# Reshaping a nanobody against a LysR family regulator

The surface this nanobody covers is made of helices, short loops and an exposed strand, where hydrophobic side chains lie beside backbone groups available for hydrogen bonding. It belongs to a LysR family transcriptional regulator from Citrobacter. Every structure and outcome described here is computed, and none comes from a binding experiment.

Target sequence: MNISINNILVFAAVMNTGGIVSASYYMNCSPSAVSLSLKKFCTCFPEKLFSREGRCLIPTEEAQLLYNDISPAIRNLLYAMTSSTDISSTAVEQIS

Starting nanobody: QVQLQESGGGLVQAGGSLRLSCAASGTTLSYNNNGWYRQAPGKEREFVAAIFLNGNTNYADSVKGRFTISRDNAKNTVYLQMNSLKPEDTAVYYCAVLLITIDGGPAPAYWGQGTQVTVSS

Backbone model:
Amino acid sequence: MNISINNILVFAAVMNTGGIVSASYYMNCSPSAVSLSLKKFCTCFPEKLFSREGRCLIPTEEAQLLYNDISPAIRNLLYAMTSSTDISSTAVEQIS
Amino acid sequence: QVQLQESGGGLVQAGGSLRLSCAASGTTLSYNNNGWYRQAPGKEREFVAAIFLNGNTNYADSVKGRFTISRDNAKNTVYLQMNSLKPEDTAVYYCAVLLITIDGGPAPAYWGQGTQVTVSS
């Protein structure tokens, strides 16, 4: 299994902010980088996490349950690191 | 199928308060970002408030400090507490599920039927 922390953070940010462009602002990276990281994250799971309809990504129930399971852990991890990193507490609230 | 039903609208004097409710069936609201929108006569439907999966909220500038969005996951219901109401808040209020977009922010879908809020001076 080759899941990076960045791929997990991108997934959470997309789910919580409601968009790839929105997530890219809080992740401080390009929308294409967000899209690539999300694709990498999704390849780690046998079930489909998103379907695409036009300009929208429709999260599956599996994606929604996965987000709810991991979000508290991500939030706790990022808050523990805020005094030592460039990540502000406001950014943590927005992406997790 | 996803169905949303708003309630709690009505006539209220300026400065008064109302609480709107949006009950959902066919979906679990805590699995989605959710929003409230409003449409005044002759105007486009406009954003009012959103609540995200992690509980964070966002508001239109015109309602900040007066309106509060919240969610009760046990009741599968989203609320909009509206305080210090003004005649300009008069509109039909709609709740929506907020879908993820590729080229923007969240996009509203699965609209409810709406509930009328009328604020008299």

Residues are numbered sequentially along each chain, without an antibody numbering scheme. Of the nanobody's binding loops, CDR1 meets target M15, Q64, L65 and N68, while CDR2 gathers around target N16 and reaches E93 and S96. CDR3 runs between the target's G18 loop and its segment from R55 to P59. Each variant is made from the working design, the best so far, and compared with it.

## 1. N54->L/P106->T

Q: What happens with N54->L in CDR2 and P106->T in CDR3?

A: The modelled interface deteriorates. Binder N54 hydrogen-bonds to target N16 and to the backbone of E93 and S96, while binder P106 rests against target G18. A leucine side chain cannot form hydrogen bonds, which may be part of the cost. The variant cannot be placed reliably on the target, however, so its contacts are unknown.

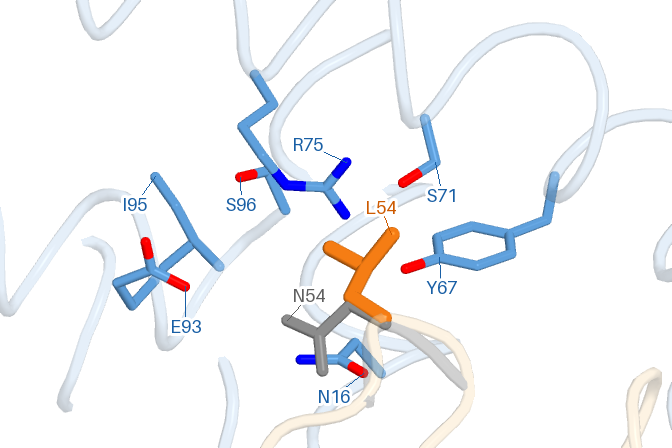
N54->L laid onto the earlier pose near target N16, E93 and S96, with the old side chain gray, the new one orange and target residues blue. In every panel, a dashed line is a polar contact in that particular model; the text counts only contacts that most of the models share.

## 2. N56->R/P106->L

Q: How does the starting design respond to N56->R/P106->L?

A: Computed binding goes down. Binder N56 lies against target E93 and hydrogen-bonds to its backbone, and binder P106 touches target G18. Arginine might seem a natural partner for glutamate, but a backbone hydrogen bond depends on reach and direction. With no trustworthy pose, the effect of the longer side chain cannot be separated from the loss of proline.

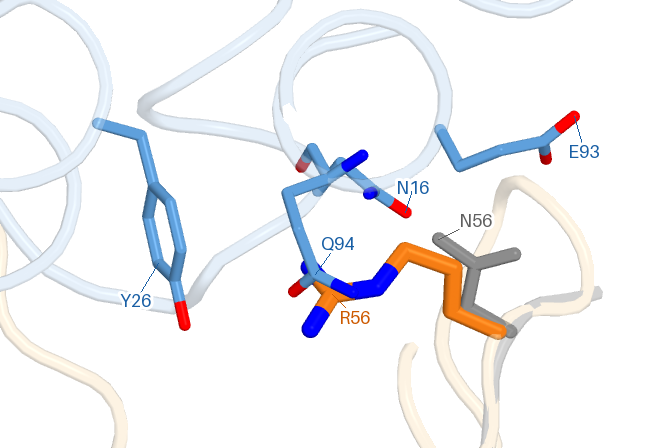
N56->R overlaid on the earlier pose, with target N16, Y26, E93 and Q94.

## 3. N54->F/I100->H

Q: What do the aromatic rings of N54->F/I100->H bring?

A: They are predicted to weaken binding. Binder I100 nestles among target V14, M15, G18, L57 and P59, a largely nonpolar site that may suit histidine poorly. Phenylalanine also removes the amide of binder N54 from beside target N16. Either could matter, and where the rings settle is uncertain.

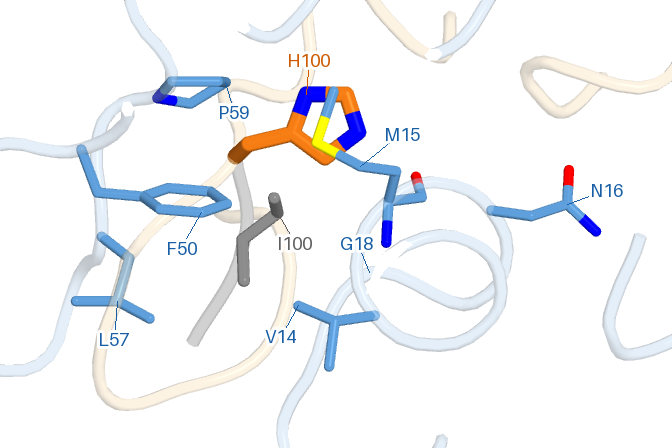
I100->H superimposed on the earlier pose, among target V14, M15, G18, L57 and P59.

## 4. L53->F/G105->T

Q: Both side chains grow in L53->F/G105->T. Which way does the prediction move?

A: The modelled interaction gets weaker. Binder L53 sits against target M15 and Y67, whereas binder G105 only grazes target G18 and S22. Phenylalanine may be too bulky, or threonine may restrict a turn that glycine permits. No dependable structure emerges to distinguish these ideas.

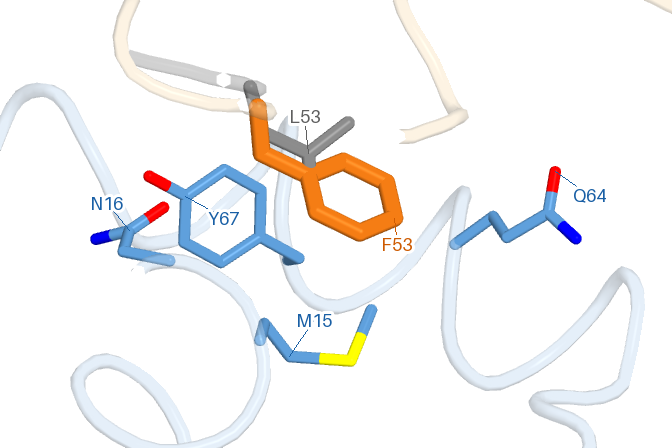
L53->F beside target M15, N16, Q64 and Y67.

## 5. L99->I/P106->Y

Q: What follows from L99->I/P106->Y, both in CDR3?

A: This pair is expected to hurt. Binder L99 contacts target C56 and I58, and binder P106 covers target G18, but the new arrangement is unresolved. Threonine, leucine and tyrosine at 106 have now all appeared in poorer variants. That hints that proline helps shape the loop, although it never changes alone.

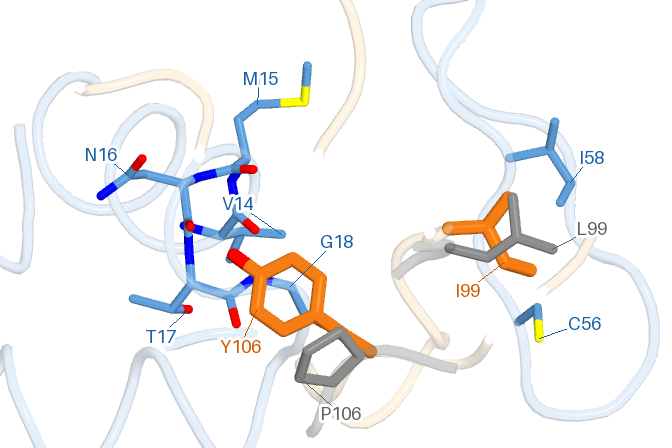
L99->I/P106->Y laid onto the earlier pose, near target G18, C56 and I58.

## 6. I100->Y

Q: What does I100->Y do on its own?

A: Computed binding falls, and here a single replacement is responsible. Binder I100 fits against target V14, M15 and P59 while its backbone pairs with that of target L57. Tyrosine may be too large to allow that close approach, though the model offers no firm placement to confirm it.

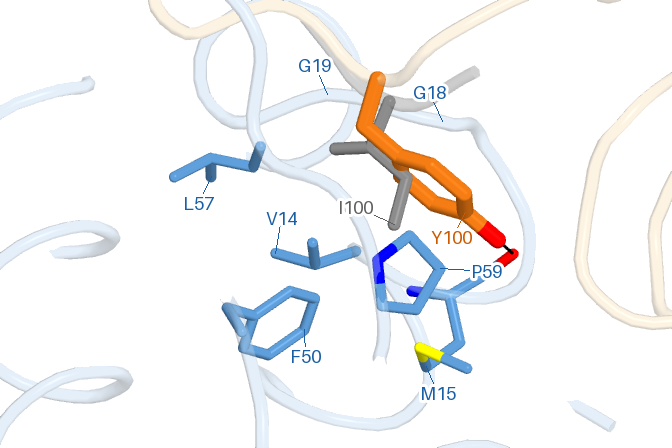
I100->Y among target V14, M15, F50, L57 and P59.

## 7. Y31->F/I100->T

Q: Y31->F/I100->T removes a hydroxyl from CDR1 and adds one to CDR3. What is the result?

A: The variant is predicted to weaken binding. Binder Y31 leans on target Q64, L65 and N68, and phenylalanine retains its ring. Threonine keeps the branching of binder I100 but would bring a polar group toward target V14 and M15. That mismatch is plausible, yet the pose is uncertain and neither replacement is isolated.

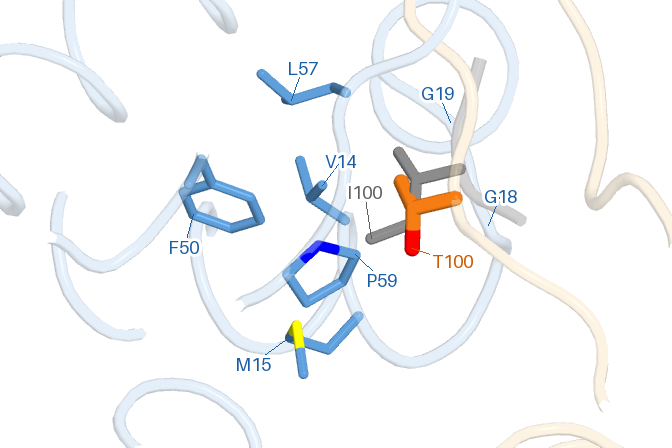
I100->T with target V14, M15, G18, L57 and P59.

## 8. N54->T/D103->R

Q: How does N54->T/D103->R fare?

A: The modelled interface deteriorates. Binder D103 forms a salt bridge with target R55, so arginine would turn attraction into repulsion. Threonine, shorter than binder N54, may also fail to span target N16 and E93. Both explanations rest on the old contacts, since the new ones cannot be assigned.

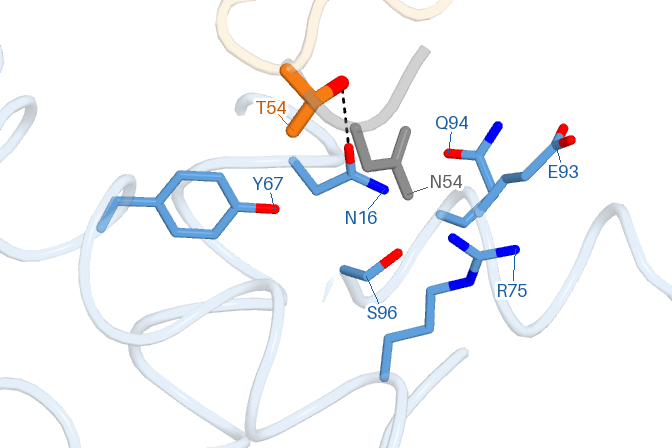
N54->T near target N16, R75, E93 and S96.

## 9. L53->R

Q: What if L53->R alone adds a charge to CDR2?

A: It is expected to hurt. Binder L53 offers a compact hydrophobic surface to target M15 and Y67, and its backbone hydrogen-bonds to target N16. The arginine variant finds no convincing pose. Taken with the earlier phenylalanine variant, this suggests a site suited to a modest aliphatic side chain.

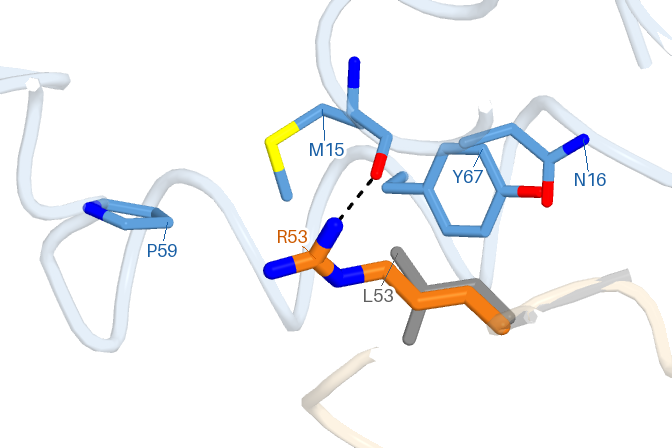
L53->R beside target M15, N16, P59 and Y67.

## 10. I100->L/D103->R

Q: Where does I100->L/D103->R lead?

A: The modelled interaction gets weaker. Leucine preserves the hydrophobic character that binder I100 presents to target V14 and M15, while arginine gives up the salt bridge to target R55. Charge reversal is a reasonable suspect, but the binding geometry is undetermined and leucine's different shape could contribute.

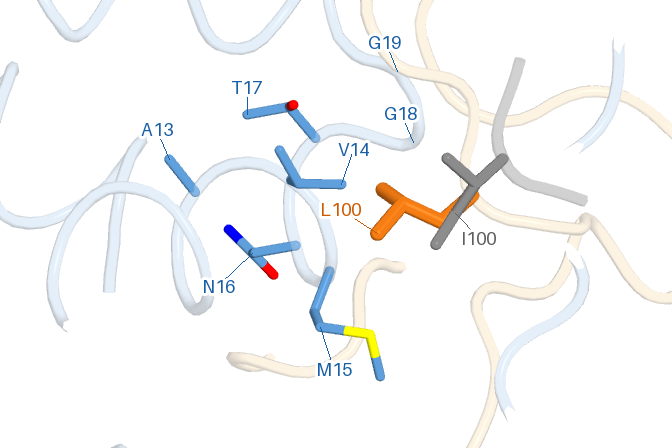
I100->L overlaid on the earlier pose, near target V14, M15 and G18.

## 11. N33->E/T101->S

Q: What is the effect of N33->E in CDR1 with T101->S in CDR3?

A: Computed binding goes down. Binder N33 hydrogen-bonds to the backbone of target M15, and a charged glutamate side chain cannot act as a donor. Binder T101 pairs through its backbone with target G18 and I20, which serine could in principle also do. This points tentatively to position 33, with no reliable pose to check it against.

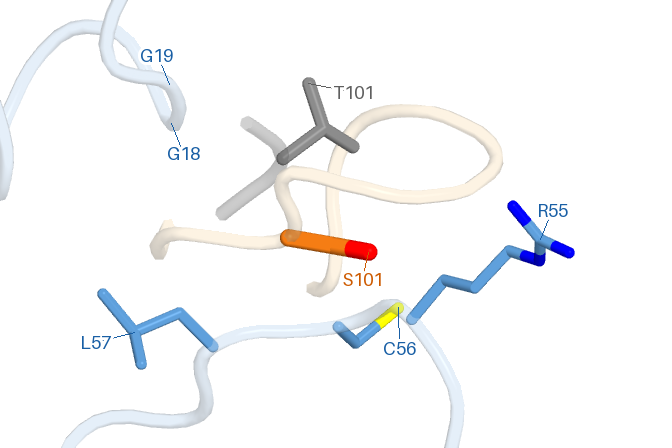
T101->S among target G18, G19, R55, C56 and L57.

## 12. F52->H/I100->P

Q: Still on the starting design, what does F52->H/I100->P do?

A: The modelled interface improves, and this variant becomes the working design. Where binder F52 rests on target N16, H52 hydrogen-bonds to that residue's backbone. Binder P100 gives up isoleucine's packing against target V14, M15 and L57, but keeps contact with G18 and P59 and the backbone hydrogen bond with L57.

Elsewhere, binder N32 gains a hydrogen bond to target Q64, binder N33 gains one to the backbone of target N16, and binder T101 meets target R55. Binder N54 loses its bond to the target S96 backbone, and binder L99 leaves target C56. Proline may hold CDR3 in a shape suited to backbone pairing, though this variant alone cannot divide the credit.

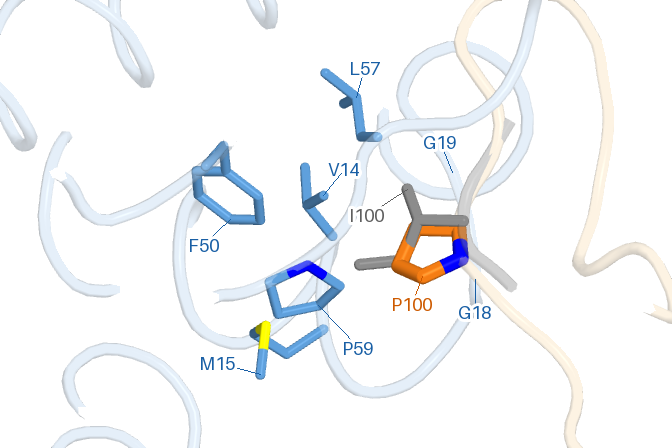
I100->P with target V14, M15, G18, L57 and P59.

## 13. L99->I/I102->V

Q: What comes of the aliphatic exchanges L99->I/I102->V?

A: They are predicted to strengthen binding, and both are carried forward. Binder L99 now only brushes the target, whereas I99 settles against target C56 and I58. Binder V102 trades isoleucine's packing on target L57 for I20 and R55, keeping the R52 contact and the backbone bond with R55.

Both new residues branch at the beta carbon, which favors an extended backbone and may suit a loop lying along a strand. L99->I also appears in the poorer variant 5, so its partner replacement or its surroundings seem to matter.

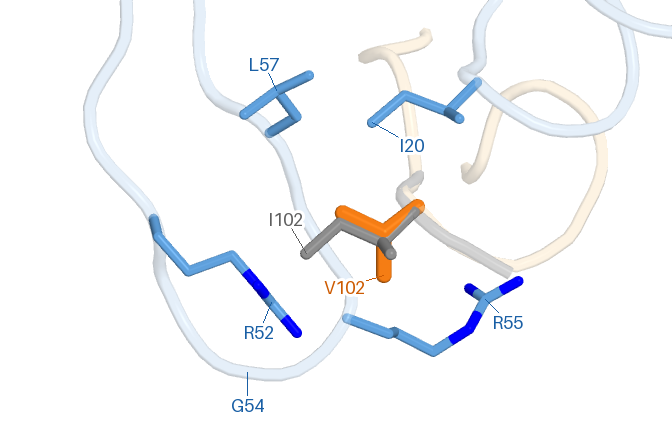
I102->V near target I20, R52, R55 and L57.

## 14. N56->Y/P100->S

Q: How does the working design take N56->Y/P100->S?

A: Computed binding drops sharply, and neither replacement is kept. Tyrosine removes the small amide that binder N56 presents to the target E93 backbone. Serine removes the ring that binder P100 sets against target G18 and P59, and probably loosens the loop. The variant has no credible placement, and either change could account for the loss.

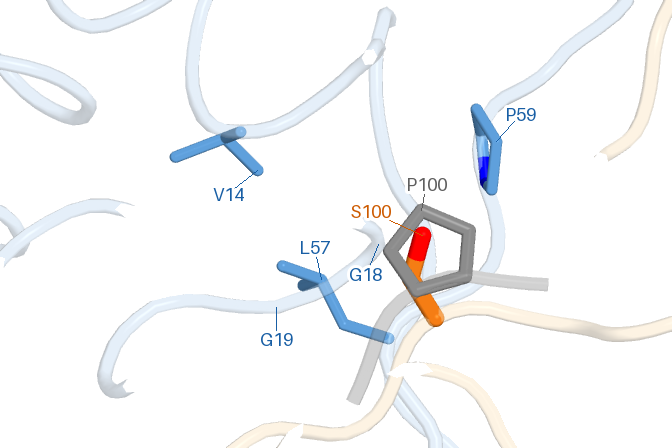
P100->S among target V14, G18, G19, L57 and P59.

## 15. N54->L/A107->E

Q: What happens when N54->L is paired with A107->E?

A: The modelled interaction gets much weaker, so the working design stands. Binder A107 scarcely reaches target R55, and whether glutamate could form a salt bridge there remains unresolved, as does the whole pose. Leucine removes binder N54's capacity for side-chain hydrogen bonds near target N16 and E93. Every variant replacing N54 fares worse, which suggests that its amide matters, although each carries a second change.

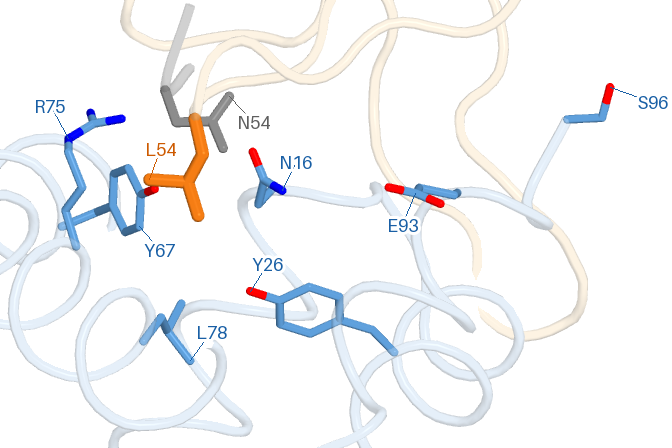
N54->L beside target N16, Y67, R75, E93 and S96.

## 16. H52->F

Q: What does H52->F, a return to the starting residue, do by itself?

A: It is expected to help, and it joins the working design. The hydrogen bond from binder H52 to the target N16 backbone disappears, and F52 only skims target N16 and T17. Binder N54 also loses a hydrogen bond to target N16. These contacts do not explain the gain. The result does suggest that proline drives the improvement in variant 12, though CDR3 has changed since then.

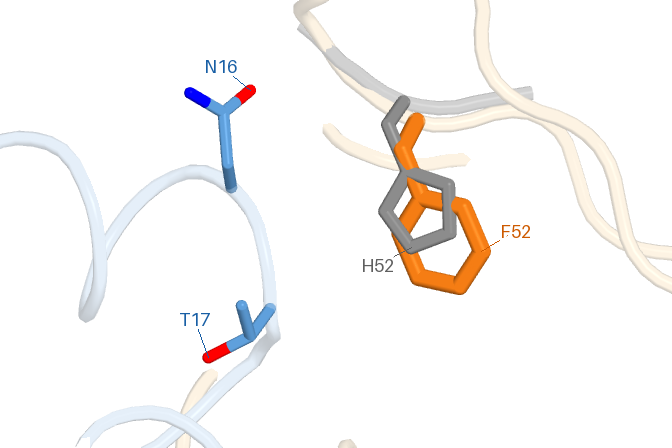
H52->F next to target N16 and T17.

## The resulting design and what the target favors

Variant 16 is the best design overall. It differs from the start by L99->I/I100->P/I102->V, its computed binding is far better, and its interface is modelled with confidence.

Final nanobody: QVQLQESGGGLVQAGGSLRLSCAASGTTLSYNNNGWYRQAPGKEREFVAAIFLNGNTNYADSVKGRFTISRDNAKNTVYLQMNSLKPEDTAVYYCAVLIPTVDGGPAPAYWGQGTQVTVSS

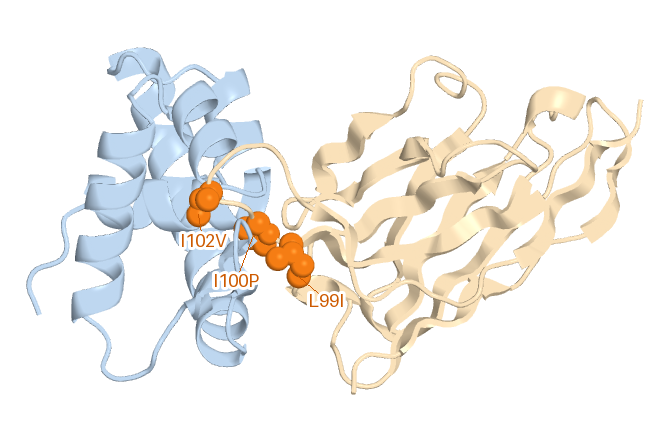
The final complex, with the target pale blue, the binder pale orange and the side chains that differ from the start as orange spheres.

The predictions favor a CDR3 whose backbone, from 100 to 102, pairs with target L57, G18, I20 and R55. Compact side chains suit this stretch: I99 against target C56 and I58, P100 against G18 and P59, and V102 against I20, R52 and R55. The favored design also retains T101, an acidic D103 opposite target R55, and P106 over target G18.

In the other loops, the predictions favor keeping short amides at binder 32, 33, 54 and 56 for hydrogen bonds, many of them to the target backbone. Binder Y31 covers the target helix around L65, and binder L53 supplies hydrophobic contact with target M15 and Y67. At binder 52, phenylalanine is preferred to histidine.

The clearest replacements to avoid are tyrosine at 100 and arginine at 53, each predicted to weaken binding on its own. Polar residues at 100, a positive charge at 103, and loss of N54, N56 or P106 also look unfavorable, though that evidence comes only from paired replacements.